Designing a minibinder against a SpoIIAA-like protein

The target is a SpoIIAA-like protein from Flavobacteriia.

Target sequence: MNITYEKHSLYPEAILIRNFVGKVVANDIIESWKYLYKHQLINDSTKGLINNLQGCELMMDLESFTLLLNYMKSMKYIKNIKIAVIADNPKTIIFPILGHEQERELNIKPFSTMDAAVNWVLLDMSV

Starting binder sequence: MIKKYFNDPKFKKEMKIFRKLLKELKKKHPEISDEKLEELEDGHLEYYDDDEKFTKEGLKKNK

A model of the two together, with the target as the first chain:
């Protein structure tokens, strides 16, 4: 079991959390996106998806990341949510940075803490 | 960018690792411009600022 889901305890309708454990490849993430939309865990109330990668070994290279990014671009509602990536090393952090630079409409950022990620996801409520 | 991280050993180590990753990226994909690689490095620096910026304390300071 390498990807699990939980709603944020304080913002259960606005924030879904994906927890990554163990070895994770790009196809695991693509299948996770399919699952989220099939079961409506991401919906019109969702403001952000927080991906916690602190406990995982991300088995990603540029080719596999490109496949993941292309799949994400195919989802019509992807630009309407913020995607936070909680990461603890440069080898993981590079991918959300690369994704945003390749697709500027993709609202994706890395953070080292849940607190910062949550606050960033909710920030548009203060504007 | 913010100079307060320049003397932190963890920051220096992580910057070296990220720069190595960018060199490997350029080697495999020479079509990526130097300007794009600089933007990726700026994004890594922003990661360190973003954690502080979006904490409760950081948000208070920005009013």

Every structure here is modelled, and every statement about binding is a prediction from those models, not a measurement.

Step 1 gives the starting binder, our first template, aspartate in place of Leu21 and histidine in place of Leu40. The pair is predicted to be very harmful. Leu21 rests on the target's Pro90 and Lys91, and Leu40 on its Ile97, Leu98 and Glu101. The variant cannot be placed reliably, perhaps because polar side chains suit this largely nonpolar surface poorly.

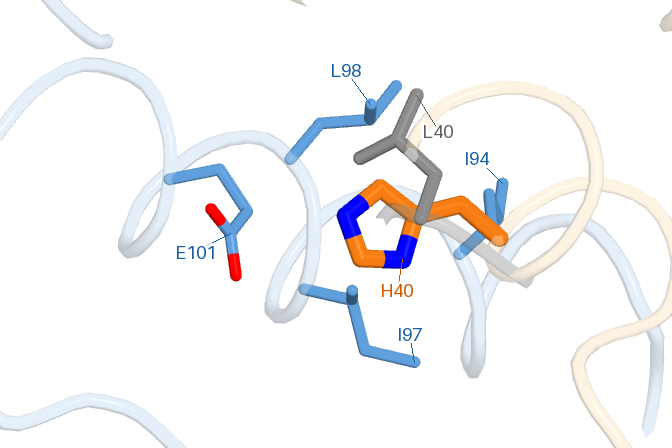
Histidine in place of Leu40 near target Ile94, Ile97, Leu98 and Glu101, with the old side chain gray, the new one orange and target residues blue. Each close-up shows one of several predicted models, with close polar atoms joined by dashes; the discussion ignores those that don't recur across predictions.

Step 2 puts lysine in place of Leu22 and leucine in place of Glu46, and the variant is predicted to bind far more weakly. Leu22 only grazes target Ile94, while Glu46 forms a salt bridge with target Lys109. Neither replacement holds a contact, and leucine has no charge to offer Lys109. Binder Phe18 also loses target Ile97, and binder Asp51 loses target Phe111.

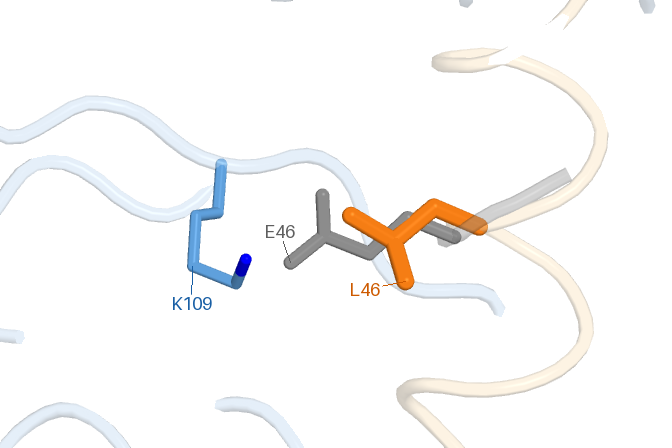
Leucine in place of Glu46, beside target Lys109.

In step 3, serine in place of Asp8 and phenylalanine in place of Glu52 are predicted to be very harmful. Neither original residue, in a loop and in helix 2 respectively, touches the target consistently, and the variant has no dependable bound model. The contacts do not explain this result.

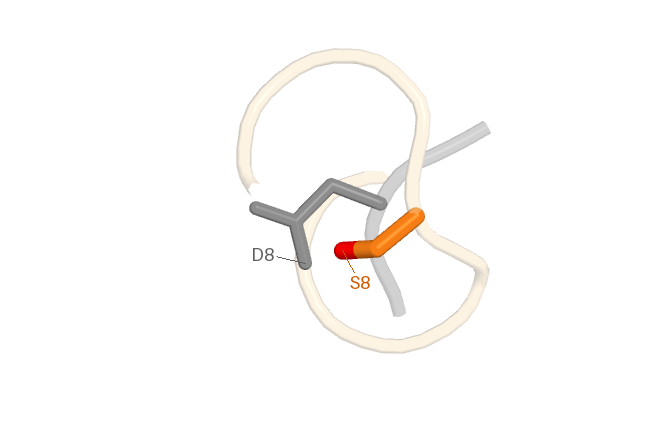
Serine in place of Asp8, overlaid on the template's pose, with no target residue near enough to draw.

Step 4 uses methionine in place of both Leu25 and His29, and predicted binding is much weaker. Both original residues lie against target Leu62. Met25 adds the target's Phe65 and Leu98, while Met29 moves to its Gln102. The binder shifts, gaining contacts near its N-terminus as its Ile17 and Leu21 leave target Pro90. The new contacts apparently do not repay the displacement of helix 1.

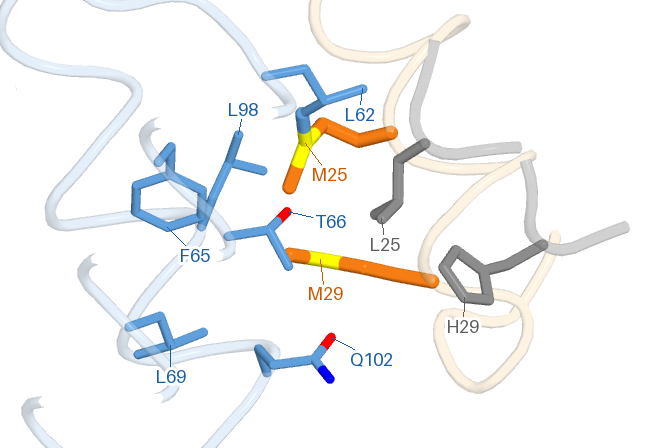
Methionine in place of Leu25 and His29 near target Leu62, Phe65, Leu98 and Gln102, with the template overlaid on the new pose.

With glutamine in place of Lys56 and phenylalanine in place of Leu59, step 5 is predicted to be harmful. In binder helix 3, Lys56 brushes the target's Asp115 and Asn119, and Leu59 leans on that same asparagine. Neither new side chain stays in contact, which may loosen this end of the interface.

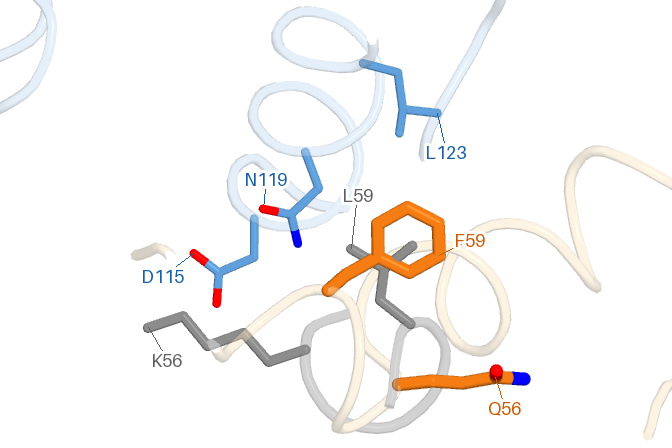
Phenylalanine in place of Leu59 and glutamine in place of Lys56, near target Asp115, Asn119 and Leu123.

Step 6 introduces asparagine in place of Glu14 and phenylalanine in place of His44. This variant is predicted to bind more tightly and becomes the template. Binder position 14 touches target Pro90 either way. His44, in helix 2, only skims the target's Pro90, Ile93 and Ile97, whereas Phe44 packs against them. Covering this hydrophobic patch with a nonpolar ring is a plausible reason, although neither mutation is tested alone.

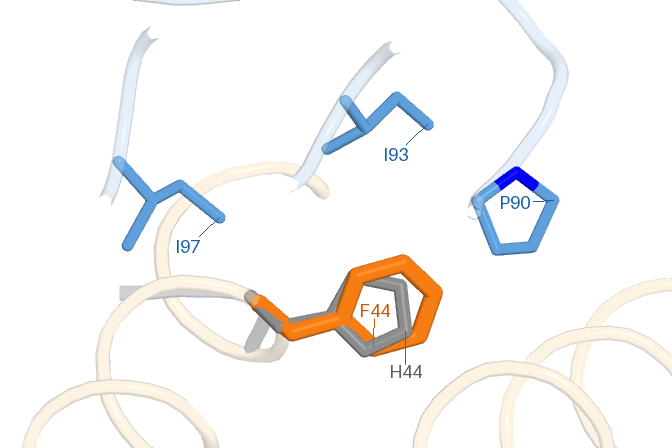
Phenylalanine in place of His44, facing target Pro90, Ile93 and Ile97.

Step 7 tries tryptophan in place of Phe44 and tyrosine in place of Leu59, and is predicted to be harmful. Trp44 meets the same target residues as Phe44, so the larger ring gains no partners. Tyr59 lets go of target Asn119, as phenylalanine did there, and binder Lys36 loses its hydrogen bond to the backbone of target Glu101.

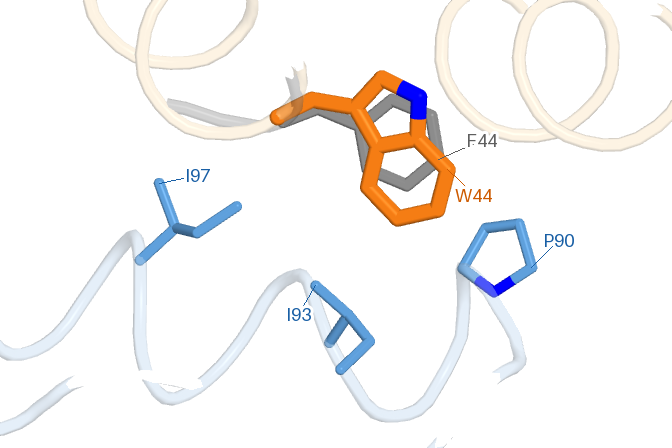
Tryptophan in place of Phe44, facing target Pro90, Ile93 and Ile97.

Isoleucine in place of Phe18 and leucine in place of Phe44 make up step 8, whose variant is predicted to bind far more weakly. Phe18 spans the target's Pro90, Ile94 and Ile97, but Ile18 reaches only Pro90. Leu44 trades target Pro90 for Ile94. Both replacements are hydrophobic, which suggests that this patch also calls for the reach and breadth of a ring.

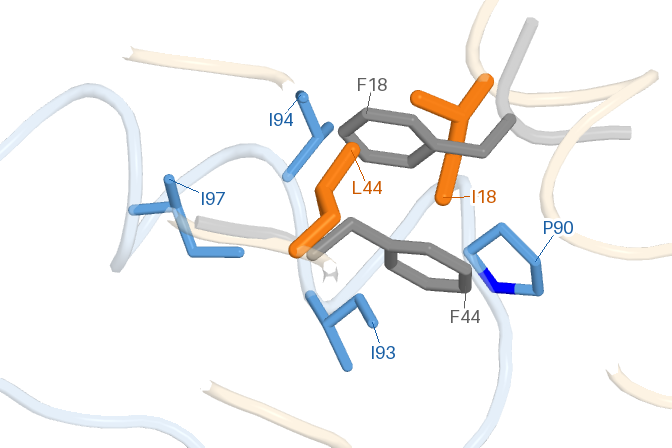
Leucine in place of Phe44 and isoleucine in place of Phe18, with target Pro90, Ile93, Ile94 and Ile97.

Step 9 has methionine in place of Asn14 and tryptophan in place of Leu25, a combination predicted to be harmful. Met14 adds target Asn89, and Trp25 extends from target Leu62 to Ile94, Phe95 and Leu98. However, binder Leu21 exchanges target Pro90 for Ile94, and binder Lys36 and Leu40 lose target Glu101. Making room for the bulky ring may disturb the surrounding fit.

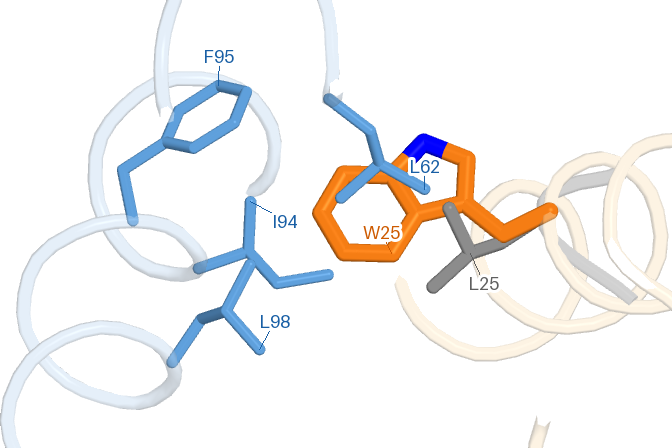
Tryptophan in place of Leu25, among target Leu62, Ile94, Phe95 and Leu98.

In step 10, histidine in place of Phe18 and isoleucine in place of Lys36 are predicted to be very harmful. His18 keeps target Pro90 but loses Ile94 and Ile97, and the Ile36 side chain cannot donate a hydrogen bond to the backbone of target Glu101. Binder Leu25 also comes away from target Leu62. Lost nonpolar cover and the lost hydrogen bond could both contribute.

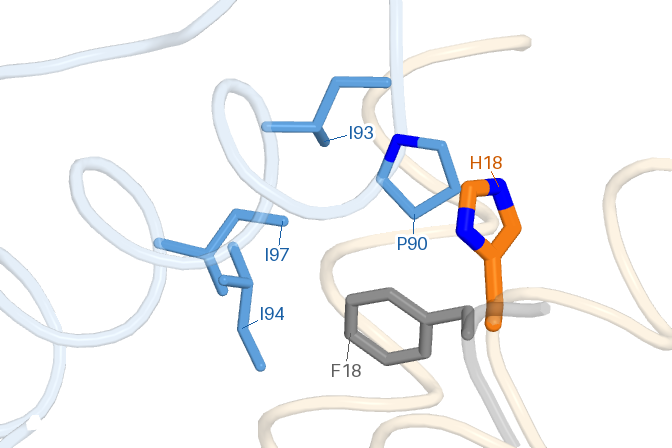
Histidine in place of Phe18, near target Pro90, Ile93, Ile94 and Ile97.

Step 11 puts leucine in place of Asn14 and valine in place of Phe54, and the variant is predicted to bind more weakly. Leu14 still touches target Pro90. Phe54 sits among the target's Phe111, Ala116, Trp120 and Leu123, with its backbone hydrogen-bonded to target Asn119, whereas the small valine retains only Ala116. It probably underfills the site, and binder Phe44, Asp51 and Leu59 lose contacts too.

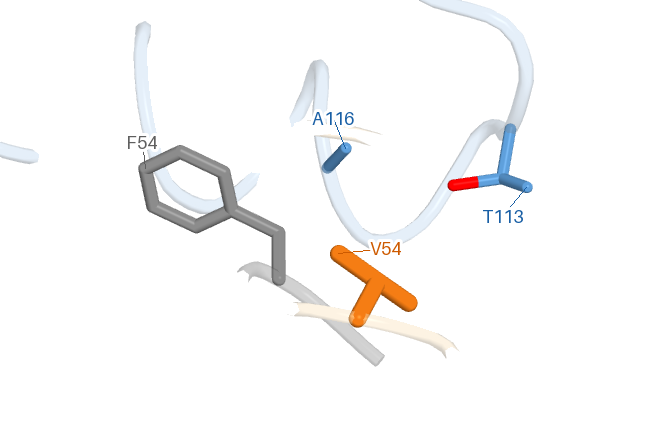
Valine in place of Phe54 near target Thr113 and Ala116, with the template overlaid on the new pose.

Step 12 has asparagine in place of Asp51 and tyrosine in place of Phe54. The pair is predicted to be helpful and is carried into the template. Asn51 preserves the hydrogen bonds to the side chain and backbone of target Ser112 and adds packing against target Phe111. Tyr54 keeps the old contacts except target Leu123. A neutral amide may be easier than a charged carboxylate to bury beside Phe111, though the mutations are not separated here.

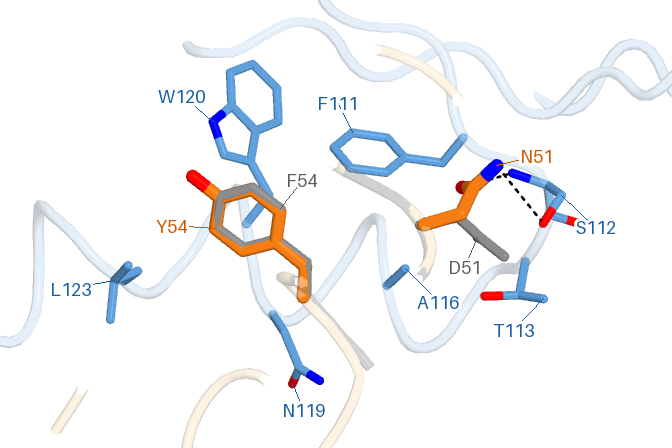
Tyrosine in place of Phe54 and asparagine in place of Asp51, with target Phe111, Ser112, Ala116, Asn119, Trp120 and Leu123.

Tryptophan in place of Tyr5 and phenylalanine in place of Ile32, in step 13, are predicted to be harmless but bring no gain, so the template stays. Both lie in binder loops. Position 5 has no lasting target contact with either ring. Phe32 turns a glancing touch on target Leu62 into packing against Leu62 and Leu98, so added contact need not improve a prediction.

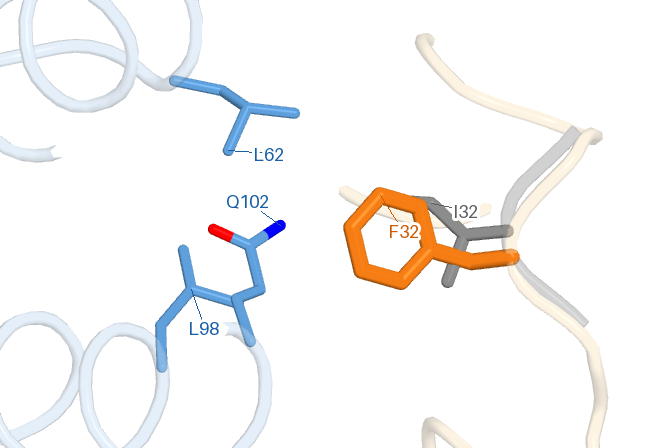
Phenylalanine in place of Ile32, near target Leu62, Leu98 and Gln102.

Step 14 tries tyrosine in place of Phe18 and phenylalanine in place of Tyr54. Predicted binding is about the same, and neither is kept. Tyr18 covers the target's Pro90, Ile94 and Ile97 as Phe18 does, and Phe54 regains target Leu123. That position 54 can revert without evident cost hints that Asn51 matters more in step 12, although the mutation at 18 could mask a difference.

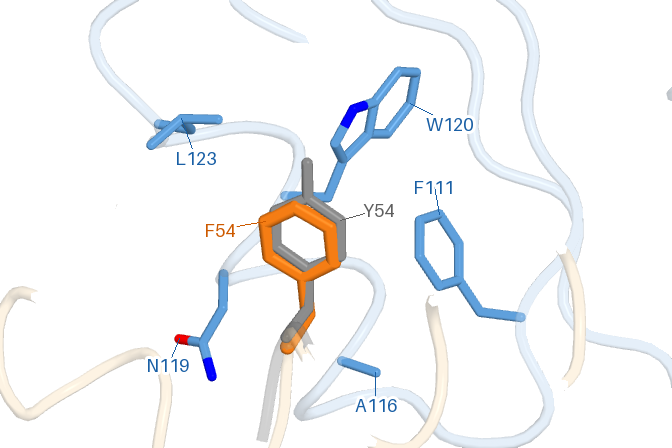
Phenylalanine in place of Tyr54, among target Phe111, Ala116, Asn119, Trp120 and Leu123.

Step 15 combines tyrosine in place of Phe18 with phenylalanine in place of Ile32, and is predicted to be harmless, leaving the template unchanged. Tyr18 again preserves the ring's contacts, and Phe32 again reaches the target's Leu62 and Leu98. Taken with the previous two steps, this suggests that each mutation is roughly neutral.

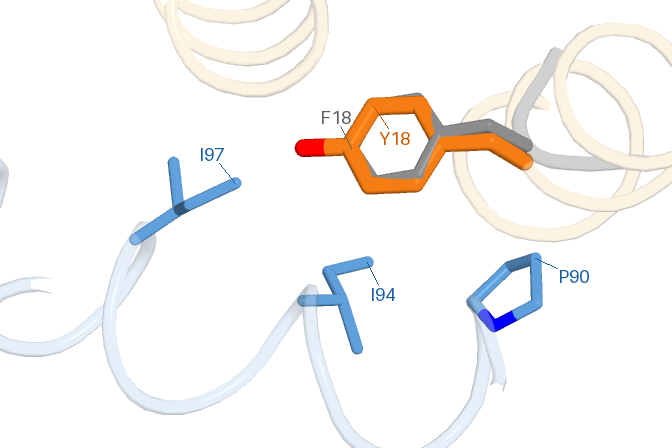
Tyrosine in place of Phe18, facing target Pro90, Ile94 and Ile97.

With phenylalanine in place of Leu25 and arginine in place of Tyr47, the step 16 variant is predicted to bind much more weakly. Phe25 leaves target Leu62 for Ile94. Tyr47 hydrogen-bonds to the backbone of target Ala87 and lies against the target's Ile93, Pro110, Phe111 and Ser112. Arg47 keeps all but Phe111 and adds a salt bridge to target Asp88, which seemingly cannot make up for the packing lost at the two positions.

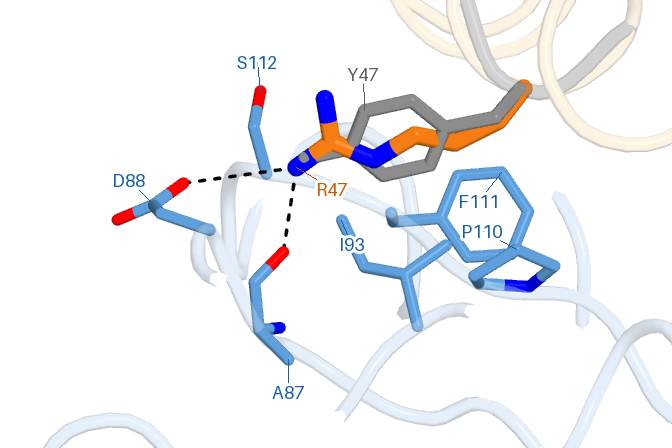
Arginine in place of Tyr47, with target Ala87, Asp88, Ile93, Pro110, Phe111 and Ser112.

Step 17 introduces methionine in place of Ile32 and tyrosine in place of Glu39. The pair is predicted to make little difference and is not kept. Met32, like isoleucine, hardly reaches target Leu62. Tyr39 removes a negative charge beside target Glu101, packs against it and hydrogen-bonds to target His100, while binder Lys36 swaps its hydrogen bond to the Glu101 backbone for a salt bridge. Packing lost by binder Leu25 and Leu40 may offset these gains.

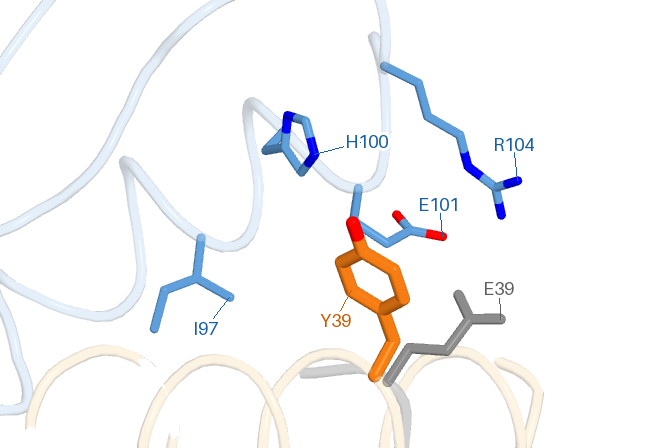
Tyrosine in place of Glu39, near target Ile97, His100, Glu101 and Arg104.

In step 18, phenylalanine in place of His29 and glutamate in place of Ile32 are predicted to be harmful. Phe29 touches target Leu62 as histidine does, while Glu32 loses isoleucine's faint contact with it. A charge may be unwelcome beside this nonpolar residue, but such small contact changes explain little.

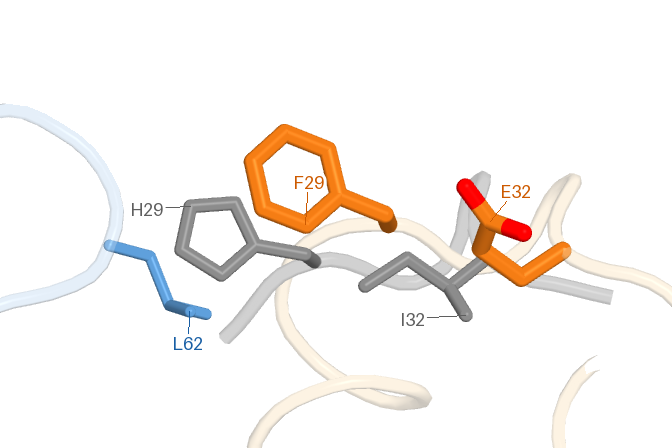
Phenylalanine in place of His29 and glutamate in place of Ile32, beside target Leu62.

Step 19 puts glutamine in place of Phe44 and tryptophan in place of Glu46, and the variant is predicted to bind far more weakly. Polar Gln44 only skims the target's Pro90, Ile93 and Ile97, much as histidine did. Trp46 gives up the salt bridge with target Lys109 and merely brushes target Glu101. Either loss could matter, in line with steps 2 and 6.

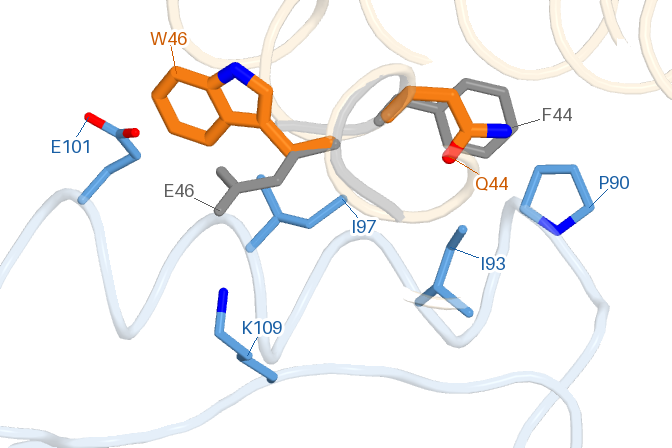
Glutamine in place of Phe44 and tryptophan in place of Glu46, with target Pro90, Ile93, Ile97, Glu101 and Lys109.

The best design is the template from step 12, which is predicted to bind far more tightly than the starting binder. It carries asparagine in place of Glu14, phenylalanine in place of His44, asparagine in place of Asp51 and tyrosine in place of Phe54, and its interface is modelled with confidence.

Final binder sequence: MIKKYFNDPKFKKNMKIFRKLLKELKKKHPEISDEKLEELEDGFLEYYDDNEKYTKEGLKKNK

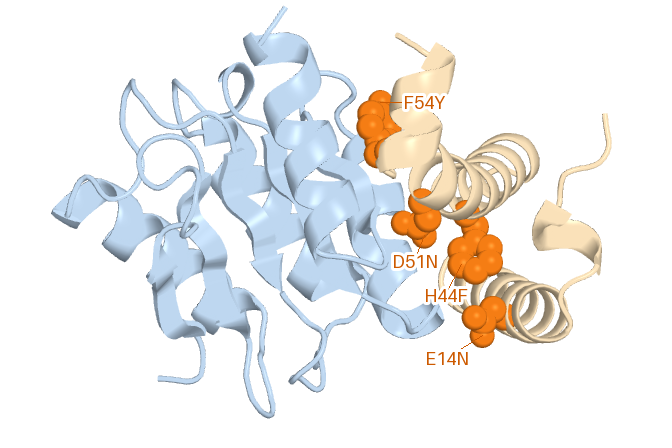
The whole final complex, with the target pale blue, the binder pale orange and the side chains that differ from the start as orange spheres.

Because the mutations come in pairs, preferences at single positions are inferences. The predictions favor covering the target's hydrophobic helix, from Pro90 to Leu98, with phenylalanine or tyrosine at binder position 18, phenylalanine at 44 and leucines at 21 and 40. Around target Phe111, they favor tyrosine at binder position 47, asparagine at 51 to bond with target Ser112, and phenylalanine or tyrosine at 54 to reach target Trp120. They also favor keeping binder Glu46 paired with target Lys109, and binder Lys36 near target Glu101.

The predictions argue against smaller or charged side chains at the binder's aromatic positions, polar ones at 21, 40 or 44, and bulky rings in place of its Leu25 or Leu59. Throughout, they favor filling gaps in the existing fit over adding contacts that displace it.